A proline sits in a loop of the target, a ScyD/ScyE family protein from Flavobacteriaceae, with a lysine, a leucine and a glutamine beside it. A 70-residue minibinder lays its three strands across this loop and the neighbouring target strands. All structures and changes in binding described here are computed, not measured.

Target: MKIAFISLLLTIATTCNRPLLELEVIDTTLLENVPSASGITKAGDKFFVIGDDSPYLFKVDEDGRILDKSLIYSTELLDGNRLDKVKKPDFEALESVNENEILAFGSGAKSPERDIFLHITLNDSINVNTYQVSEFYDHLRKHHALDGAHLNIEGVALYHENIYLFNRGKNVIFIFDYSDLLDYLEGRKTFSEPQALVYKLPQIDGFESGFSGATILEEENLVLFTASVEKTGTAYNDGQIAGSFIGAIPIVNNTFSKKYGVAAIPNNDTPLKVESVTVAEKTPDGKLRLSLVTDDDKGNSIRLNCLLKI

Starting binder: MQMYGFHFQLSKDVSVDLVAILKDDGTYEVQDFVFYDKNFEELPDVDLSGIVAKDEEELYQKVKARYENR

Modelled complex:
Amino acid sequence: MKIAFISLLLTIATTCNRPLLELEVIDTTLLENVPSASGITKAGDKFFVIGDDSPYLFKVDEDGRILDKSLIYSTELLDGNRLDKVKKPDFEALESVNENEILAFGSGAKSPERDIFLHITLNDSINVNTYQVSEFYDHLRKHHALDGAHLNIEGVALYHENIYLFNRGKNVIFIFDYSDLLDYLEGRKTFSEPQALVYKLPQIDGFESGFSGATILEEENLVLFTASVEKTGTAYNDGQIAGSFIGAIPIVNNTFSKKYGVAAIPNNDTPLKVESVTVAEKTPDGKLRLSLVTDDDKGNSIRLNCLLKI
Amino acid sequence: MQMYGFHFQLSKDVSVDLVAILKDDGTYEVQDFVFYDKNFEELPDVDLSGIVAKDEEELYQKVKARYENR
Repeated sequence: MKIAFISLLLTIATTCNRPLLELEVIDTTLLENVPSASGITKAGDKFFVIGDDSPYLFKVDEDGRILDKSLIYSTELLDGNRLDKVKKPDFEALESVNENEILAFGSGAKSPERDIFLHITLNDSINVNTYQVSEFYDHLRKHHALDGAHLNIEGVALYHENIYLFNRGKNVIFIFDYSDLLDYLEGRKTFSEPQALVYKLPQIDGFESGFSGATILEEENLVLFTASVEKTGTAYNDGQIAGSFIGAIPIVNNTFSKKYGVAAIPNNDTPLKVESVTVAEKTPDGKLRLSLVTDDDKGNSIRLNCLLKI
Repeated sequence: MQMYGFHFQLSKDVSVDLVAILKDDGTYEVQDFVFYDKNFEELPDVDLSGIVAKDEEELYQKVKARYENR
């Protein structure tokens, strides 16, 4: 297939400059009443935040103040094809498709409780289509790229016709045609095996970071991702937060490069677990103002307002 | 601190992903690595510790040489 060209592709693609990232944290804001913030995205001129312990989609302003909240996970699904209301779906991946459409994915780290997909439409009112996706996630759990590692979806991004799901634990990006995935989930098409990309990410104190969030810089042809480090020996025990990275993967010929650049996100006195990133604006001088959501090791949800030079 | 990820195909059946630190003098120093077969299943490691390279091409050549002399 394409394997015969991998070592020669490094030579054919020419030596591309890796992204050199310079990140400045401008300020921080406590996100009061948003427990365990796990995802942030911008749709139109508004910011939306989700927490992995909450059934709400929070609309927030540029200062991090909650303007509104909407129930996006219904407890009325309490029978054989829905999760118990005491068992959270663990929404870890949140990304806008456009100004009126947001996607949320449960992590899949515990089946079937976390095998949930939300397709959210923001027109005059919020409309949520809820999908139980255990069969879909079982295909991913058996994918050779995971090599027996656990499914734990932590990020989602969209570029052109494709949707990308970012797995933590083993750092794998699954690639799907977005319309085909929706058609499959609606029962109109059979499953097609996704392409997958495996990444080795930087470590802190011998613990490899794992993907925690992602978005696309379409004009720059880059994937912008976050990754965080927890010092734990097991997939289901909380570990000490050791720090986080922001990184960029070049997109070349609609393909993600296996080469990338990262920078450490500054640690103050309290290490932060960065969970997600979105672009707030592009400044006239070519820098990017970013909003990141984080969790400190004391359970607080914090928004970082950052300036990124690439 | 800035770090860079690399992927090298070493043979038809073996590839390596590695992370290197970009040092102040502009060279790369290997931080960590993992070897994979054609199905992305992990293979036993070949020790890449101590490799420093001025650019990606030199990094590839040093990694390949270490692998071939395993």

Each step makes one replacement in the reference, the best binder so far, beginning with the starting sequence.

## Step 1: V19W

As a variant of the reference, V19W is predicted to be a far weaker binder. V19, on the binder's second strand, rests against target K200, L201 and P202. Tryptophan yields no reliable bound structure, perhaps because its rings cannot fit against this loop. V19 stays.

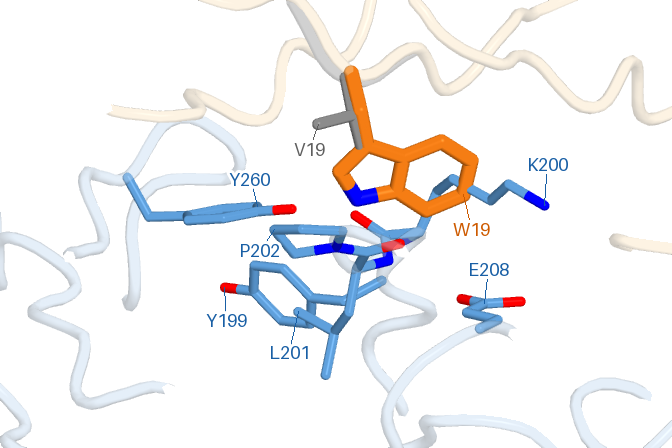
V19W overlaid on the reference pose near target K200, L201 and P202, with the old side chain gray, the new one orange and target residues blue. Each close-up shows one of several predicted models, with close polar atoms joined by dashes; the discussion ignores those that don't recur across predictions.

## Step 2: D17W

Given D17W, predicted binding drops sharply. Binder D17, also on the second strand, forms a salt bridge with target K258. The variant cannot be placed with confidence, so either lost charge or added bulk could be responsible. D17 is retained.

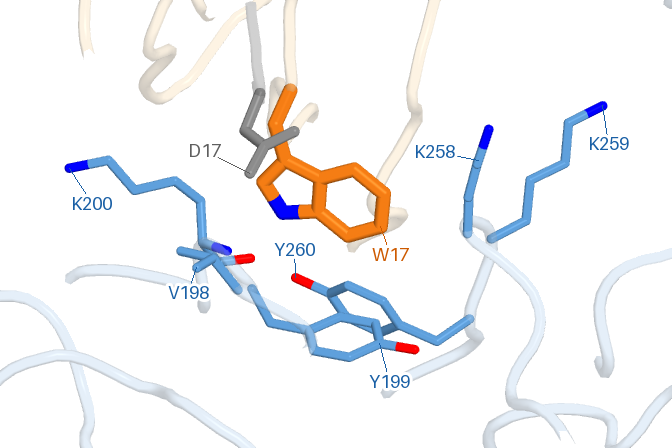
D17W with target V198, K200, K258 and Y260.

## Step 3: V19E

For the V19E variant, binding is expected to deteriorate severely. Valine's contact with target K200, L201 and P202 gives way to an uncertain pose. Despite the nearby lysine, a carboxylate probably loses too much hydration against this largely nonpolar surface. The reference is unchanged.

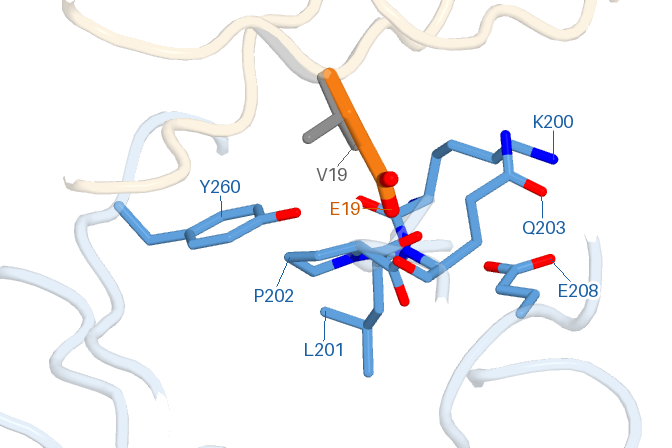
V19E overlaid on the reference pose, with target K200, L201, P202 and E208.

## Step 4: G5N

G5N is modelled as a much weaker binder and is dropped. The backbone of G5, in the binder's first strand, hydrogen-bonds to target R18 and to the backbone of target Y260. No dependable complex emerges with asparagine, suggesting that the paired strands leave little room for a side chain.

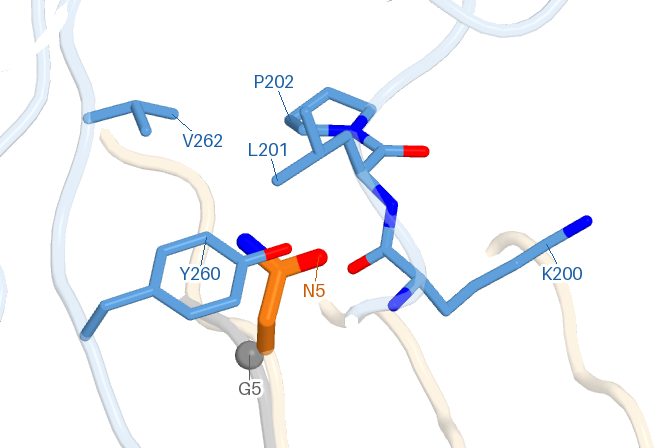
G5N superimposed on the reference pose, with target P202, Y260 and V262.

## Step 5: G5Q

With G5Q, computed binding falls steeply. Glutamine is longer and more flexible than asparagine, yet it too leaves the binder's placement unresolved. Glycine probably permits the close approach to target Y260 by having no side chain, and it stays.

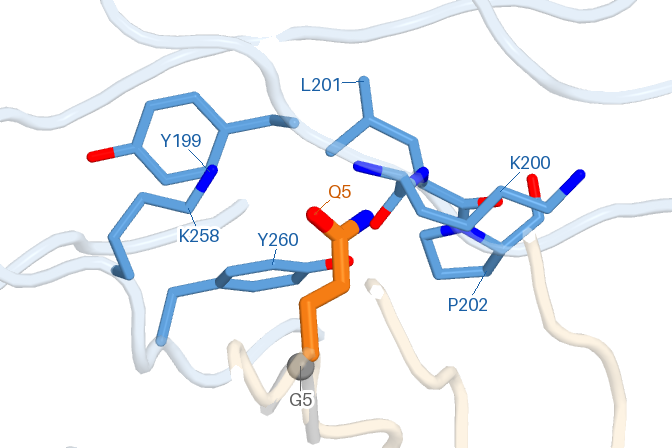
G5Q on the reference pose, with target L201, P202 and Y260.

## Step 6: D17F

For D17F, predicted binding deteriorates greatly. Phenylalanine cannot reproduce aspartate's salt bridge to target K258, and no trustworthy pose results. Both aromatic replacements may be too bulky or too nonpolar for this lysine-flanked spot. D17 remains.

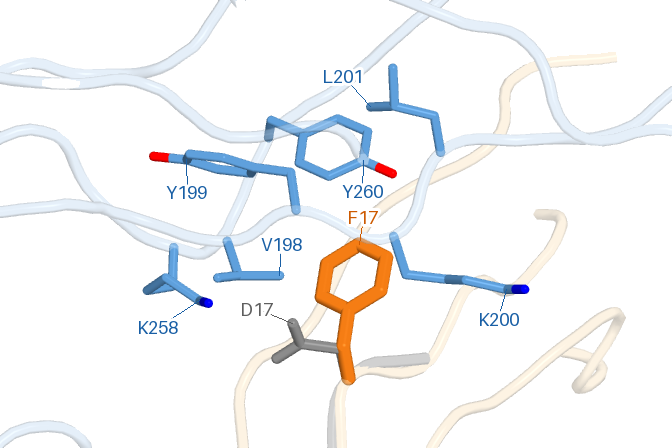
D17F overlaid on the reference pose, with target K200, K258 and Y260.

## Step 7: D32S

D32S is predicted to be a far stronger binder and becomes the reference. D32, on the binder's third strand, touches target K200 and Q203 and forms a salt bridge with the lysine. Serine keeps only the Q203 contact, so the contacts do not explain the gain. Possibly aspartate costs more in lost hydration than its salt bridge repays.

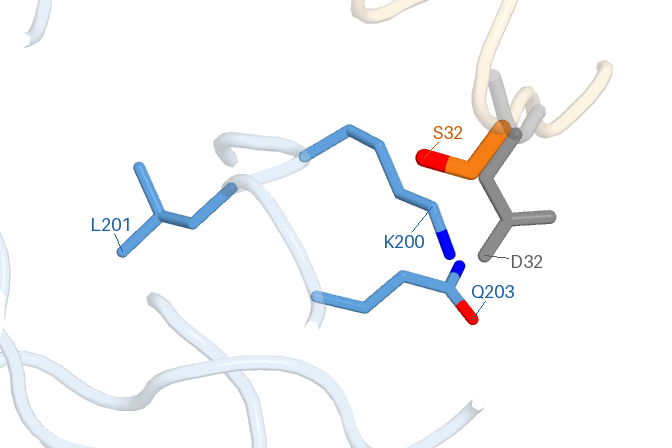
D32S with target K200, L201 and Q203.

## Step 8: S32I

Given S32I, modelled binding drops heavily. Serine lies against target Q203, whereas the isoleucine variant has no well-defined bound position. Taken with aspartate, this suggests a preference for a small, uncharged, polar side chain. S32 is kept.

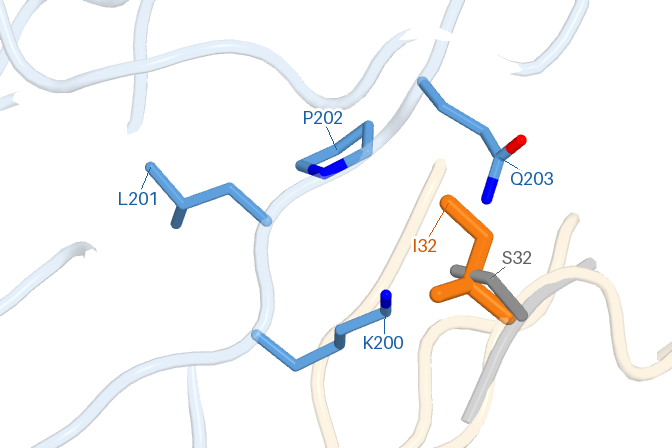
S32I superimposed on the reference pose, with target K200, P202 and Q203.

## Step 9: H7Y

For the H7Y variant, binding is expected to persist about unchanged. Histidine and tyrosine both lean on target K258 from the binder's first strand, and either ring seems able to cover the lysine's hydrocarbon stem. The reference keeps H7.

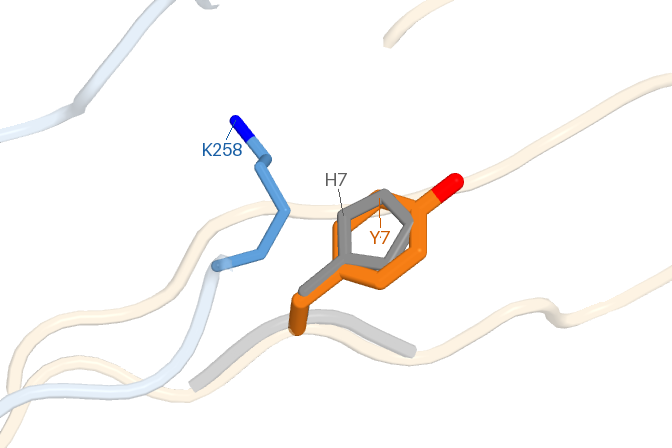
H7Y beside target K258.

## Step 10: Q31S

Q31S is computed to be a roughly equally effective binder. Q31, on the binder's third strand, lies against target Q203 and hydrogen-bonds to its backbone, while the shorter serine only grazes it. That bond apparently adds little, perhaps because water can substitute. Q31 stays.

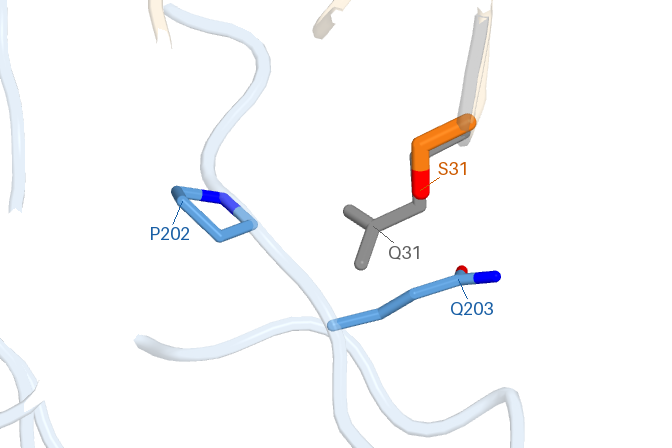
Q31S with target P202 and Q203.

## Step 11: V19K

With V19K, predicted binding plunges. Lysine brings a long, positive side chain to where valine meets target K200, L201 and P202, and the pose becomes unreliable. A large ring and both charges fare badly here, which points to a need for compact, nonpolar packing. V19 is retained.

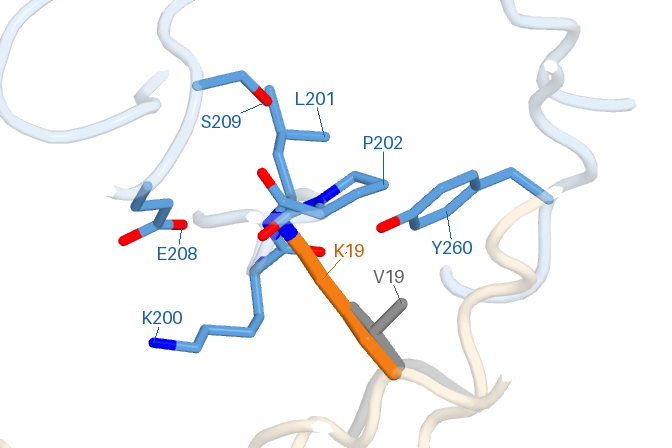
V19K on the reference pose, with target K200, L201, P202 and E208.

## Step 12: Y36R

For Y36R, modelled binding improves. Arginine, like tyrosine, rests on target V198 from the binder's third strand. It also comes near the like-charged target K170, and binder D17 loses its salt bridge to target K258, so the contacts leave the improvement unexplained. R36 joins S32 in the reference.

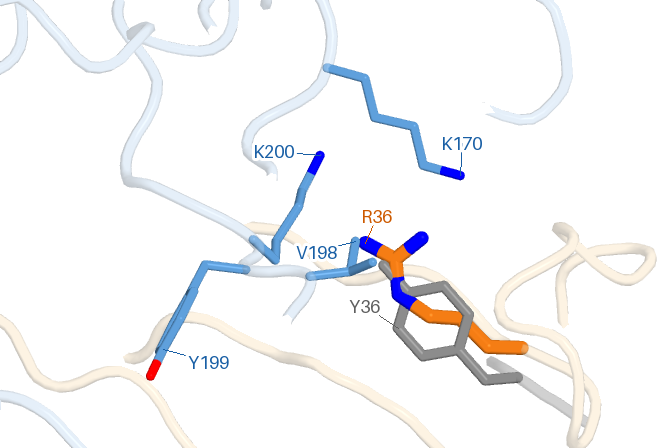
Y36R with target K170, V198, Y199 and K200.

## Step 13: M3V

M3V is predicted to be a far weaker binder and is discarded. M3, in the binder's first strand, nestles against target P202, F245 and V262. Valine keeps the backbone hydrogen bond to V262 and still touches P202 and V262, but no longer reaches F245, so length probably matters.

Elsewhere, binder Q2 loses a hydrogen bond to the target's V262 backbone, the binder's F40 backbone loses one to target K170, and binder E41 parts from target D147.

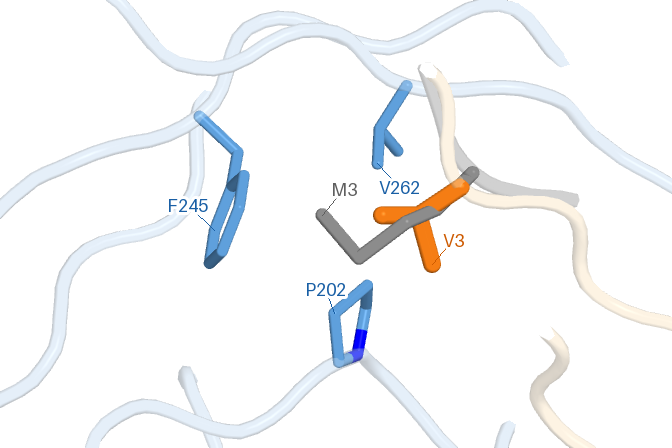
M3V with target P202, F245 and V262.

## Step 14: M3K

Given M3K, computed binding drops sharply. Lysine has about the reach of methionine, but gives no credible complex. Its charged tip is probably unsuited to the hydrophobic patch of target P202, F245 and V262. M3 stays.

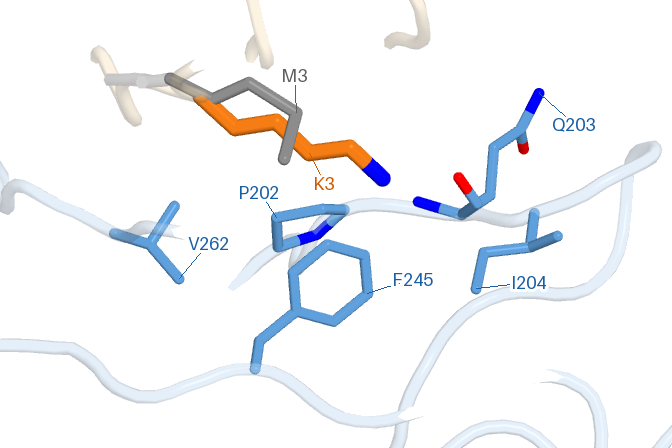
M3K overlaid on the reference pose, with target P202, F245 and V262.

## Step 15: E41K

For the E41K variant, binding is expected to improve. E41, in a binder loop, sits against target D147, putting negative charges side by side. Lysine keeps the contact and forms a salt bridge, which likely turns repulsion into attraction. K41 is carried forward.

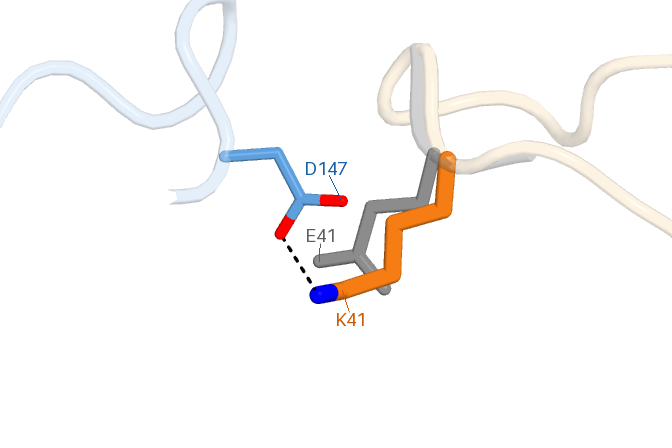
E41K beside target D147.

## The resulting binder

The best design overall is D32S/Y36R/E41K, predicted to bind far better than the start, with a confidently modelled interface.

Final binder: MQMYGFHFQLSKDVSVDLVAILKDDGTYEVQSFVFRDKNFKELPDVDLSGIVAKDEEELYQKVKARYENR

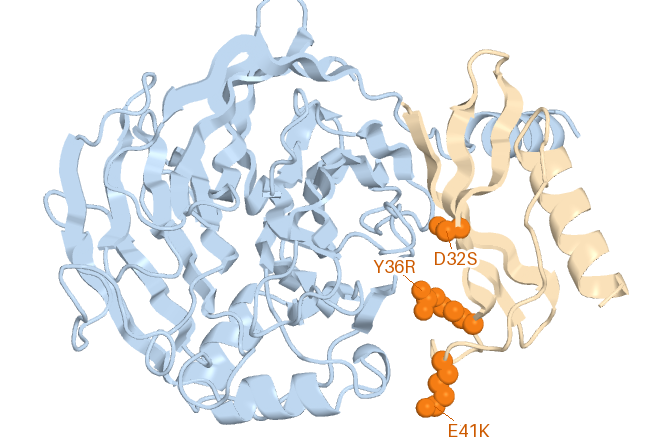
The final complex, with the target pale blue, the binder pale orange and the D32S/Y36R/E41K side chains as orange spheres.

## What this target wants

The predictions favor a first strand that pairs its backbone with target Y260 and V262. Binder position 3 needs a long, nonpolar side chain that reaches target F245, and position 5 does best as glycine. At binder position 19, compact valine suits the target loop around P202.

Around this core, the models prefer a small, neutral serine at binder position 32, arginine over tyrosine at 36, and a positive charge at 41 facing target D147. Binder F40 also contacts target H144, A145 and V198, though no step tests it. Binder positions 7 and 31 tolerate tyrosine and serine, respectively.

On the binder, the predictions argue against shortening or charging position 3, adding a side chain at 5, aromatics at 17, bulk or charge at 19, and aspartate or isoleucine at 32. Salt bridges are best judged individually: predicted binding improves on gaining one with target D147, but also in steps that give up those with target K200 and K258.